The target is an HTH arsR-type domain-containing protein from Actinomycetes.

Target sequence: MPDTFPLSAAKAADLAACHRALGDPVRLRILSVILAAENQESCVNEVAAHFDLTQPTVSHHLKVLHEAKLVNRERRGNWIYYSAAPNIAAMVTRFLPAI

Starting binder sequence: MSEEILEKAYRDFKELLEKAKGGESIESVIEEMKEAFEEFVKEVEKEEGKEYNSEESLEDLLDDLIEYITNSMPGMSEEDNKLFAKLTEELL

Modelled complex:
């Protein structure tokens, strides 16, 4: 995203949605599991194996991350593989300059 | 989308998977699954008040449904998984 100040209403809404999706400790941990996985991608059953969570619960969190454009997904057979969006670090940090 | 819409489509797909396992032709089952998926899409469109008319949006709905189904049948055998993947591969 281009770093234009002051933020437009549309850019502020996009950033807010991103931060809302990341504002959950379970979703942060799920994202970290994906980033640590081989090829930086994973599916519901693999992610669920790292937690004491059901697959439907993990699926819900992944859907929230996907709707916020923080993860991409691709169907391979019966499995949906999720990977971190390539610009995720920029989306999170661009708003807050280094001090 | 409501779980009721997902649950109905899941039951339809589960029944069709069982028909394929029971010896019905793969082509016949695929046609019935296409019809079940089209019904699923119509129900989602009615609930959300919007159309899903692009390949990308239809693929998103199919992905949501397939993940719901596999989450609902976690003990599916490798053979059943391969058959299900074959049936769903051609829906779009």

All structures and binding changes described here are computed predictions, and none has been confirmed by measurement.

What happens to the binder with isoleucine in place of Met1 and tryptophan in place of Leu62?

Result: A large predicted loss. Met1, in a loop, only grazes target Lys63, and Leu62, on helix 3, only grazes target Arg75. The mutant cannot be placed reliably on the target, and such faint original contacts do not explain why. The starting design remains the current lead.

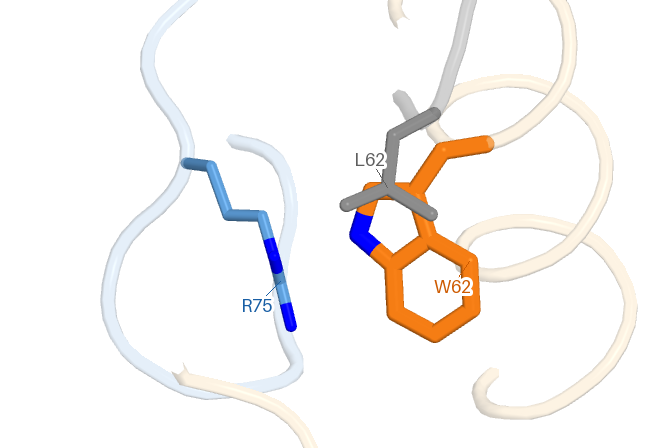
Tryptophan in place of binder Leu62 near target Arg75, with the old side chain gray, the new one orange and target residues blue. Each close-up shows one of several predicted models, with close polar atoms joined by dashes; the description keeps to bonds found in a majority of the models.

How does the binder fare with leucine in place of Glu67?

Result: This mutation is predicted to impair binding severely and is dropped. From helix 3, Glu67 lies against target Val44, Ser59, Ile80 and Tyr82, hydrogen bonding to the serine and tyrosine. The mutant has no dependable bound model. Leucine offers nonpolar surface but cannot accept hydrogen bonds, which suggests that those hydroxyl groups need a polar partner.

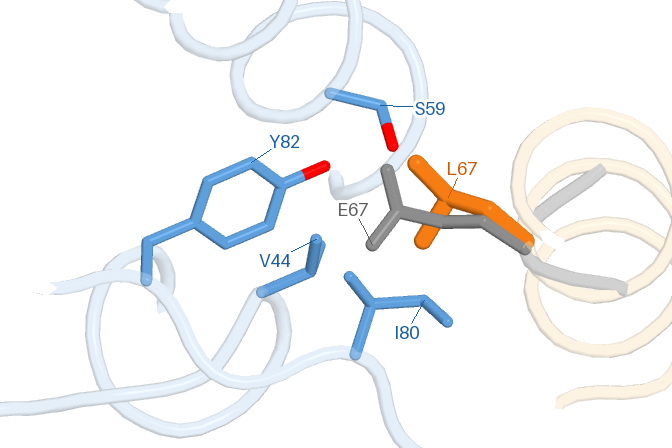
Leucine in place of binder Glu67, laid onto the earlier pose beside target Val44, Ser59, Ile80 and Tyr82.

What about proline in place of Asp63 with tyrosine in place of Glu67?

Result: The predicted loss is large, and neither mutation is kept. Asp63, also on helix 3, forms a salt bridge with target Arg75 and touches Ile80. The mutant's position on the target is uncertain. Proline tends to disrupt helices, while tyrosine puts a bulky ring where a carboxylate meets target Ser59 and Tyr82, so either could be responsible.

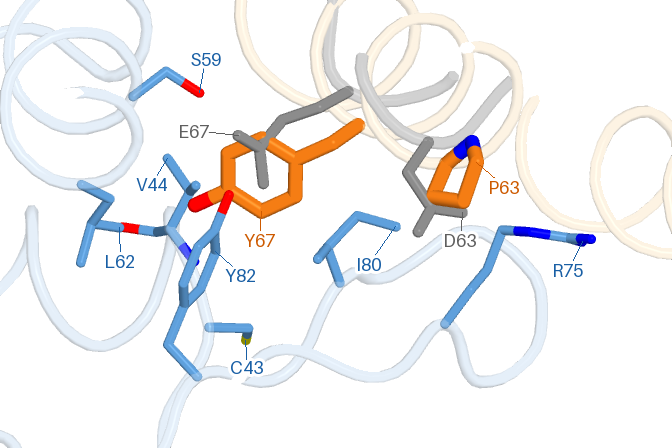
Proline and tyrosine in place of binder Asp63 and Glu67, laid onto the earlier pose near target Val44, Ser59, Arg75, Ile80 and Tyr82.

What is the effect of leucine in place of Asp64 and glycine in place of Asn71?

Result: A predicted loss, so the current lead stands. On helix 3, Asp64 forms salt bridges with target Lys63 and Arg73, while Asn71 touches target Gln55 and hydrogen bonds to Ser59. No trustworthy complex emerges for the mutant. Removing the charge at 64 or the side chain at 71 could each account for this.

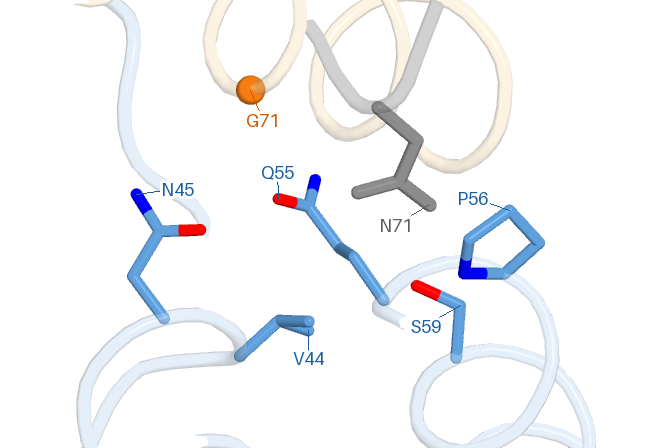
Glycine in place of binder Asn71, near target Val44, Gln55, Pro56 and Ser59.

How does valine in place of Ile66 compare?

Result: It is predicted to impair binding and is set aside. Ile66 reaches from helix 3 to target Arg75 and Asn78, whereas the mutant has no well-defined placement. Valine is similarly nonpolar but one carbon shorter, so reach probably matters here.

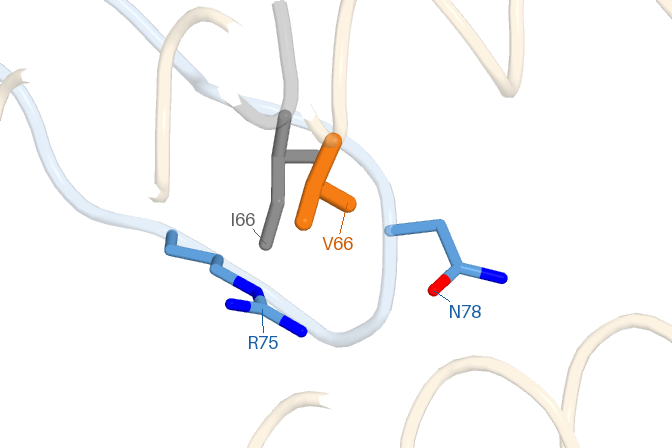
Valine in place of binder Ile66, beside target Arg75 and Asn78.

What follows from tyrosine in place of both Asp60 and Ile66?

Result: A large predicted loss rules the pair out. Asp60, on helix 3, engages target Arg73 through a salt bridge and a backbone hydrogen bond. The mutant cannot be docked with confidence. Tyrosine removes the charge at 60 and may be too bulky at 66, beside target Arg75 and Asn78, but the effects cannot be separated.

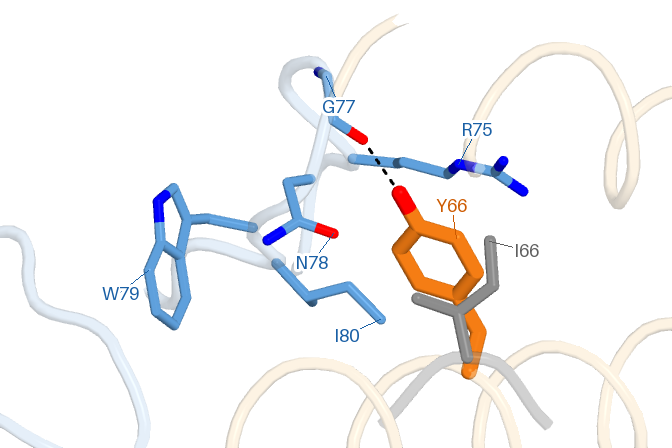
Tyrosine in place of binder Ile66, near target Arg75, Asn78, Trp79 and Ile80.

What happens with glycine in place of Asp63 and histidine in place of Asn71?

Result: Binding is predicted to suffer badly, and the current lead is unchanged. The mutant's bound arrangement is unresolved. Glycine leaves no side chain to meet target Arg75 and Ile80 and may loosen helix 3. Histidine's rigid ring may also fit poorly where asparagine meets target Gln55 and Ser59.

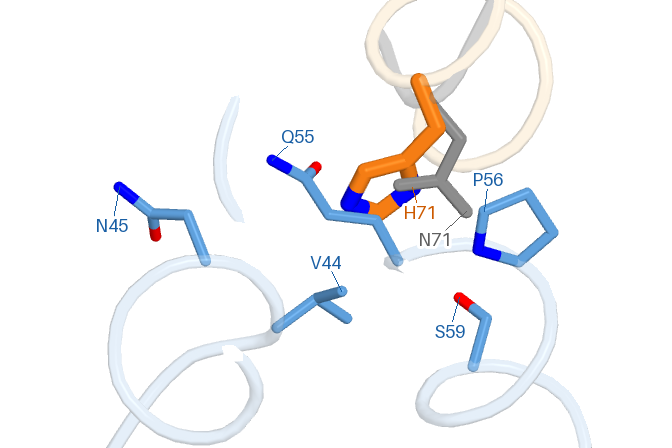
Histidine in place of binder Asn71, laid onto the earlier pose near target Val44, Gln55, Pro56 and Ser59.

How does the binder respond to asparagine in place of Thr70 and leucine in place of Thr88?

Result: A predicted gain makes this mutant the current lead. On helix 3, Thr70 simply rests against target Asn78, whereas Asn70 hydrogen bonds to that residue's backbone and touches target Trp79. On helix 4, Thr88 only brushes target Arg75 and Asn78, while Leu88 settles against Asn78. Both mutations plausibly improve the fit around this target loop, though neither is tested alone.

Elsewhere, binder Glu59 gains a backbone hydrogen bond to target Arg75, binder Leu62 leans on that arginine, and Ile66 reaches target Ile80. Binder Glu67 fits less closely against target Ser59 and Tyr82, and binder Asn81 loses its backbone hydrogen bond to Asn78.

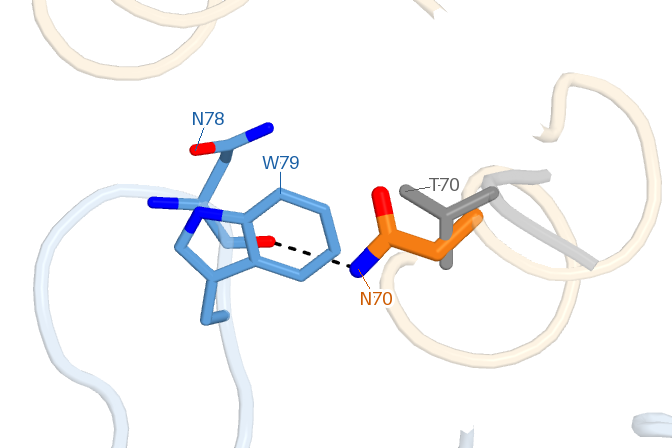
Asparagine in place of binder Thr70, beside target Asn78 and Trp79.

What comes of serine in place of Glu45 and aspartate in place of Glu89?

Result: Predicted binding is about the same, and neither mutation is adopted. Binder position 45, on helix 2, makes no lasting target contact with either side chain. On helix 4, Asp89 gains a salt bridge to target Arg75 that Glu89 lacks, but binder Glu59 and Leu62 lose their hold on that arginine. It seems to exchange partners without net benefit.

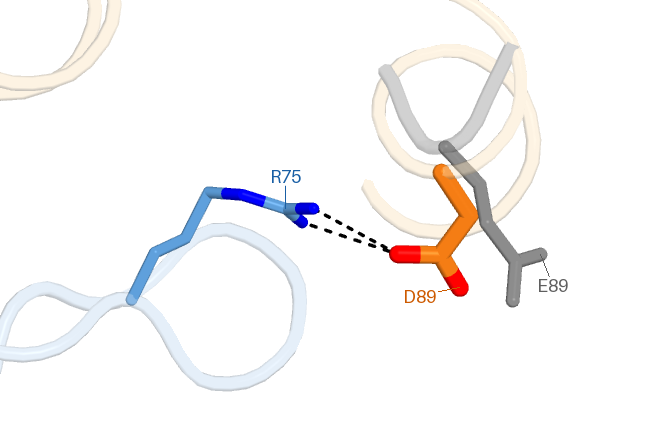
Aspartate in place of binder Glu89, beside target Arg75.

What does lysine in place of Glu67 do?

Result: It brings a large predicted loss and is discarded. In the current lead, Glu67 touches target Val44 and accepts hydrogen bonds from Ser59 and Tyr82. The mutant yields no reliable complex. Lysine cannot accept those bonds and brings positive charge near target Arg73. With the leucine and tyrosine mutants, this points to a need for the carboxylate.

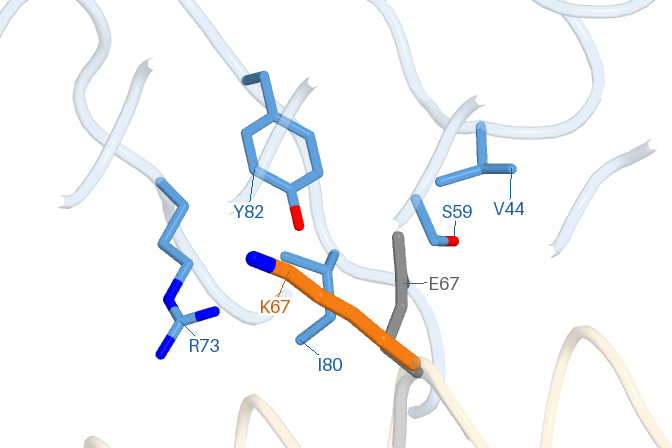
Lysine in place of binder Glu67, laid onto the earlier pose near target Val44, Ser59, Arg73 and Tyr82.

How about threonine in place of Asp60 with phenylalanine in place of Leu88?

Result: The pair is predicted to impair binding, so the current lead stays. Thr60 hardly reaches target Arg73, giving up the aspartate's salt bridge and backbone hydrogen bond. Phe88 lies against target Asn78 as leucine does. The contacts make position 60 the likelier cause, though the mutant does not isolate it.

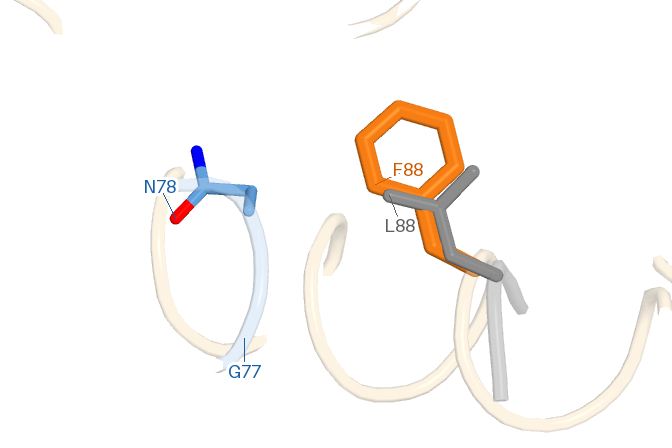
Phenylalanine in place of binder Leu88, beside target Gly77 and Asn78.

What is the outcome with glycine in place of Asp64 and serine in place of Asn71?

Result: A large predicted loss, and both mutations are dropped. The mutant has no convincing bound position. Glycine cannot keep the salt bridges to target Lys63 and Arg73, and serine may be too short to cover target Gln55 and Pro56 as Asn71 does in the current lead.

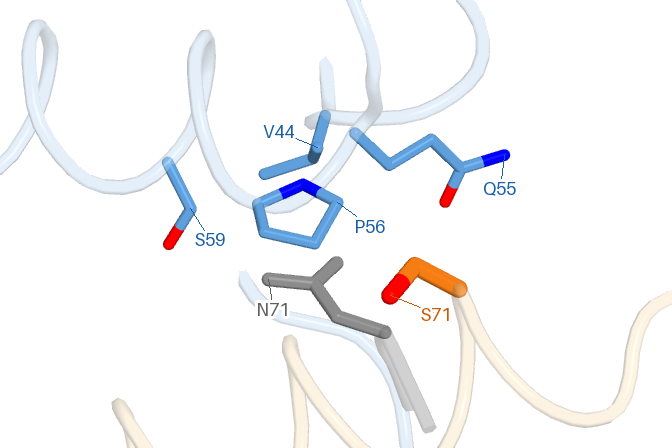
Serine in place of binder Asn71, near target Val44, Gln55, Pro56 and Ser59.

What happens with asparagine in place of Ile66 and glutamate in place of Asn71?

Result: These mutations are predicted to impair binding sharply and are not retained. How the mutant would sit on the target is unclear. Asparagine is a polar substitute for an isoleucine nestled against target Arg75, Asn78 and Ile80. Glutamate brings charge to the uncharged patch of target Gln55, Pro56 and Ser59. Either mismatch could contribute.

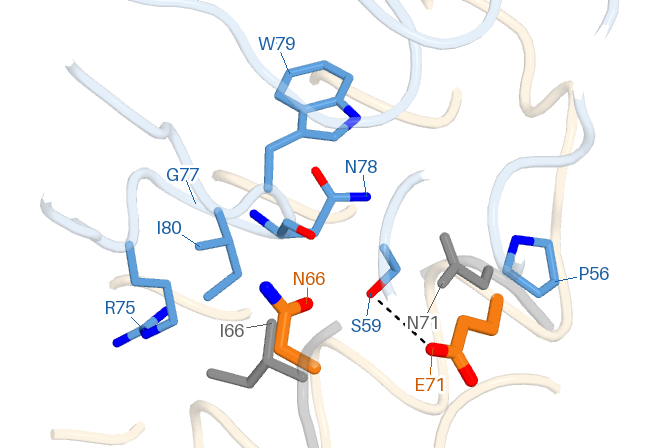
Asparagine and glutamate in place of binder Ile66 and Asn71, near target Pro56, Ser59, Arg75, Asn78 and Ile80.

How does the binder do with phenylalanine in place of Asp64?

Result: The predicted loss is large, leaving the current lead in place. Asp64 pairs with target Lys63 and Arg73, whereas the mutant gives no dependable bound structure. Leucine, glycine and phenylalanine differ greatly in size, yet all appear in losing mutants and all lack negative charge, which is probably what this position needs.

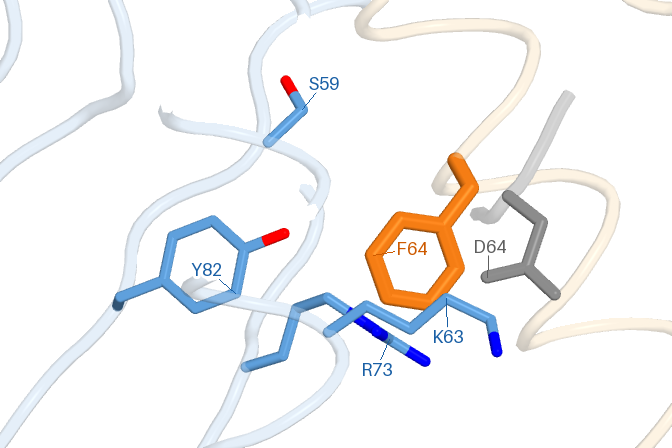
Phenylalanine in place of binder Asp64, near target Ser59, Lys63, Arg73 and Tyr82.

What about aspartate in place of Asn70?

Result: A large predicted loss, so asparagine stays. Asn70 hydrogen bonds to the backbone of target Asn78 and touches Trp79, while the mutant's placement is uncertain. Aspartate has nearly the same shape, but it is charged and cannot donate a hydrogen bond. The site likely favors a neutral donor for a backbone carbonyl.

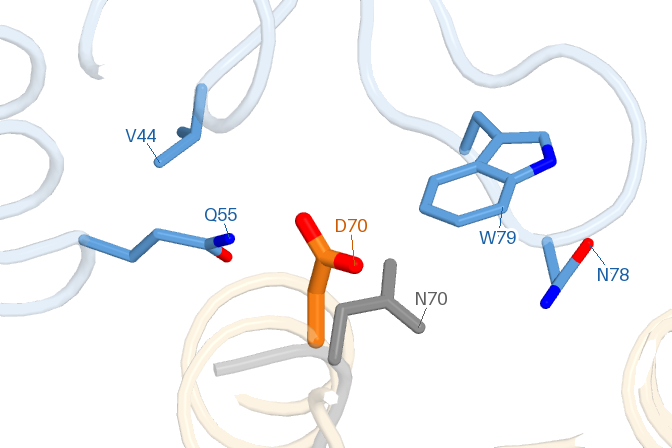
Aspartate in place of binder Asn70, laid onto the earlier pose near target Val44, Asn78 and Trp79.

What results from arginine in place of Lys19 and leucine in place of Asp63?

Result: This mutant is predicted to improve binding and becomes the current lead. Position 19, on helix 1, has no persistent target contact before or after. Leu63 gives up the aspartate's salt bridges to target Arg73 and Arg75, but lies against both arginines and Ile80. Binder Glu67 regains its close fit with target Ser59 and Tyr82, while binder Glu59, Leu62 and Ile66 lose contacts with Arg75.

Leucine is the likelier contributor, though it is not tested alone. Arginine has a long hydrocarbon stem, so these target strand residues can offer a nonpolar surface. Unlike proline or glycine, leucine can cover it while supporting the helix.

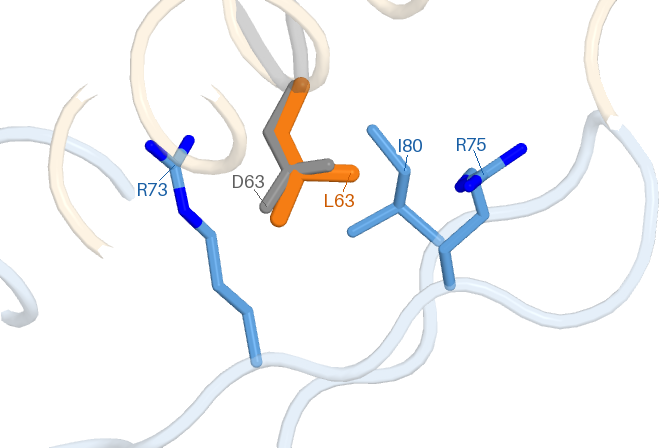
Leucine in place of binder Asp63, beside target Arg73, Arg75 and Ile80.

What is the effect of leucine in place of Asn71?

Result: A predicted gain, and the mutant takes over as the current lead. Asn71 touches target Gln55 and Pro56 and hydrogen bonds to Ser59. Leu71 keeps only the Gln55 contact but reaches target Val44. Nonpolar contact with that valine apparently outweighs the hydrogen bond, and the glycine, histidine, serine and glutamate tried here are less suited to supplying it.

Nearby, binder Asn70 also meets Val44, Ile66 returns to target Arg75, and Glu67 gains a salt bridge to target Arg73 while easing away from Ser59. Binder Glu59 and Asp60 lose their salt bridges to Arg75 and Arg73, respectively.

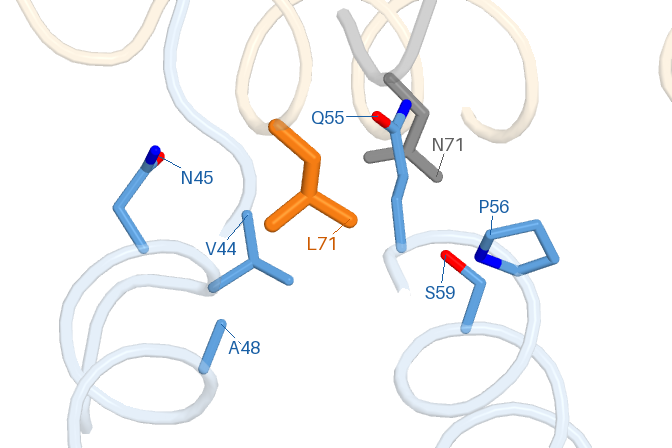
Leucine in place of binder Asn71, near target Val44, Gln55, Pro56 and Ser59.

What happens with serine in place of Glu15 and aspartate in place of Asn53?

Result: Predicted binding is essentially unchanged, and the current lead is kept. Neither position 15, on helix 1, nor position 53, in a loop, makes steady contact with the target before or after, which fits the neutral outcome.

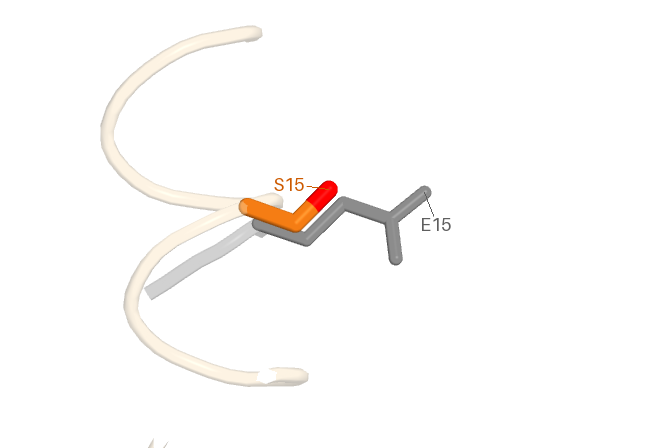
Serine in place of binder Glu15, with no target residue close enough to draw.

The best design overall carries arginine in place of Lys19, leucine in place of Asp63, Asn71 and Thr88, and asparagine in place of Thr70. It shows a large predicted gain over the start, with a confidently modelled interface.

Final binder sequence: MSEEILEKAYRDFKELLERAKGGESIESVIEEMKEAFEEFVKEVEKEEGKEYNSEESLEDLLLDLIEYINLSMPGMSEEDNKLFAKLLEELL

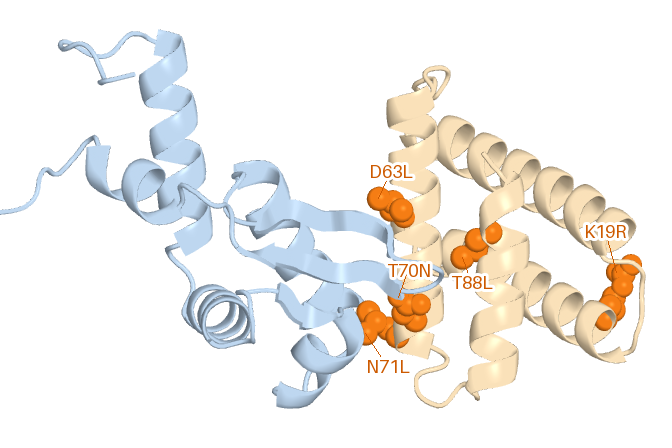
The whole final complex, with the target pale blue, the binder pale orange and side chains that differ from the start as orange spheres.

What does this target want from a binder? The predictions favor an interface carried by helix 3. Its polar anchors are Glu67, bonding to target Ser59, Tyr82 and Arg73; Asp64, pairing with Arg73; and a neutral Asn70, bonding to the backbone of target Asn78 and Ile80. Asp60, which keeps a backbone hydrogen bond to Arg73, also seems worth preserving. Among these belong medium-sized nonpolar side chains: Leu63 and Ile66 over target Arg75 and Ile80, and Leu71 against target Val44 and Gln55. Helix 4 adds support, with binder Asn81, Phe84, Ala85 and Leu88 gathered around target Asn78, and Glu89 pairing with Arg75.

The predictions disfavor removing the acids at 64 and 67, putting aspartate at 70 and shortening Ile66. On the weaker evidence of paired mutations, they also discourage proline or glycine in helix 3, tryptophan at 62, bulky or polar residues at 66, and small or charged ones at 71.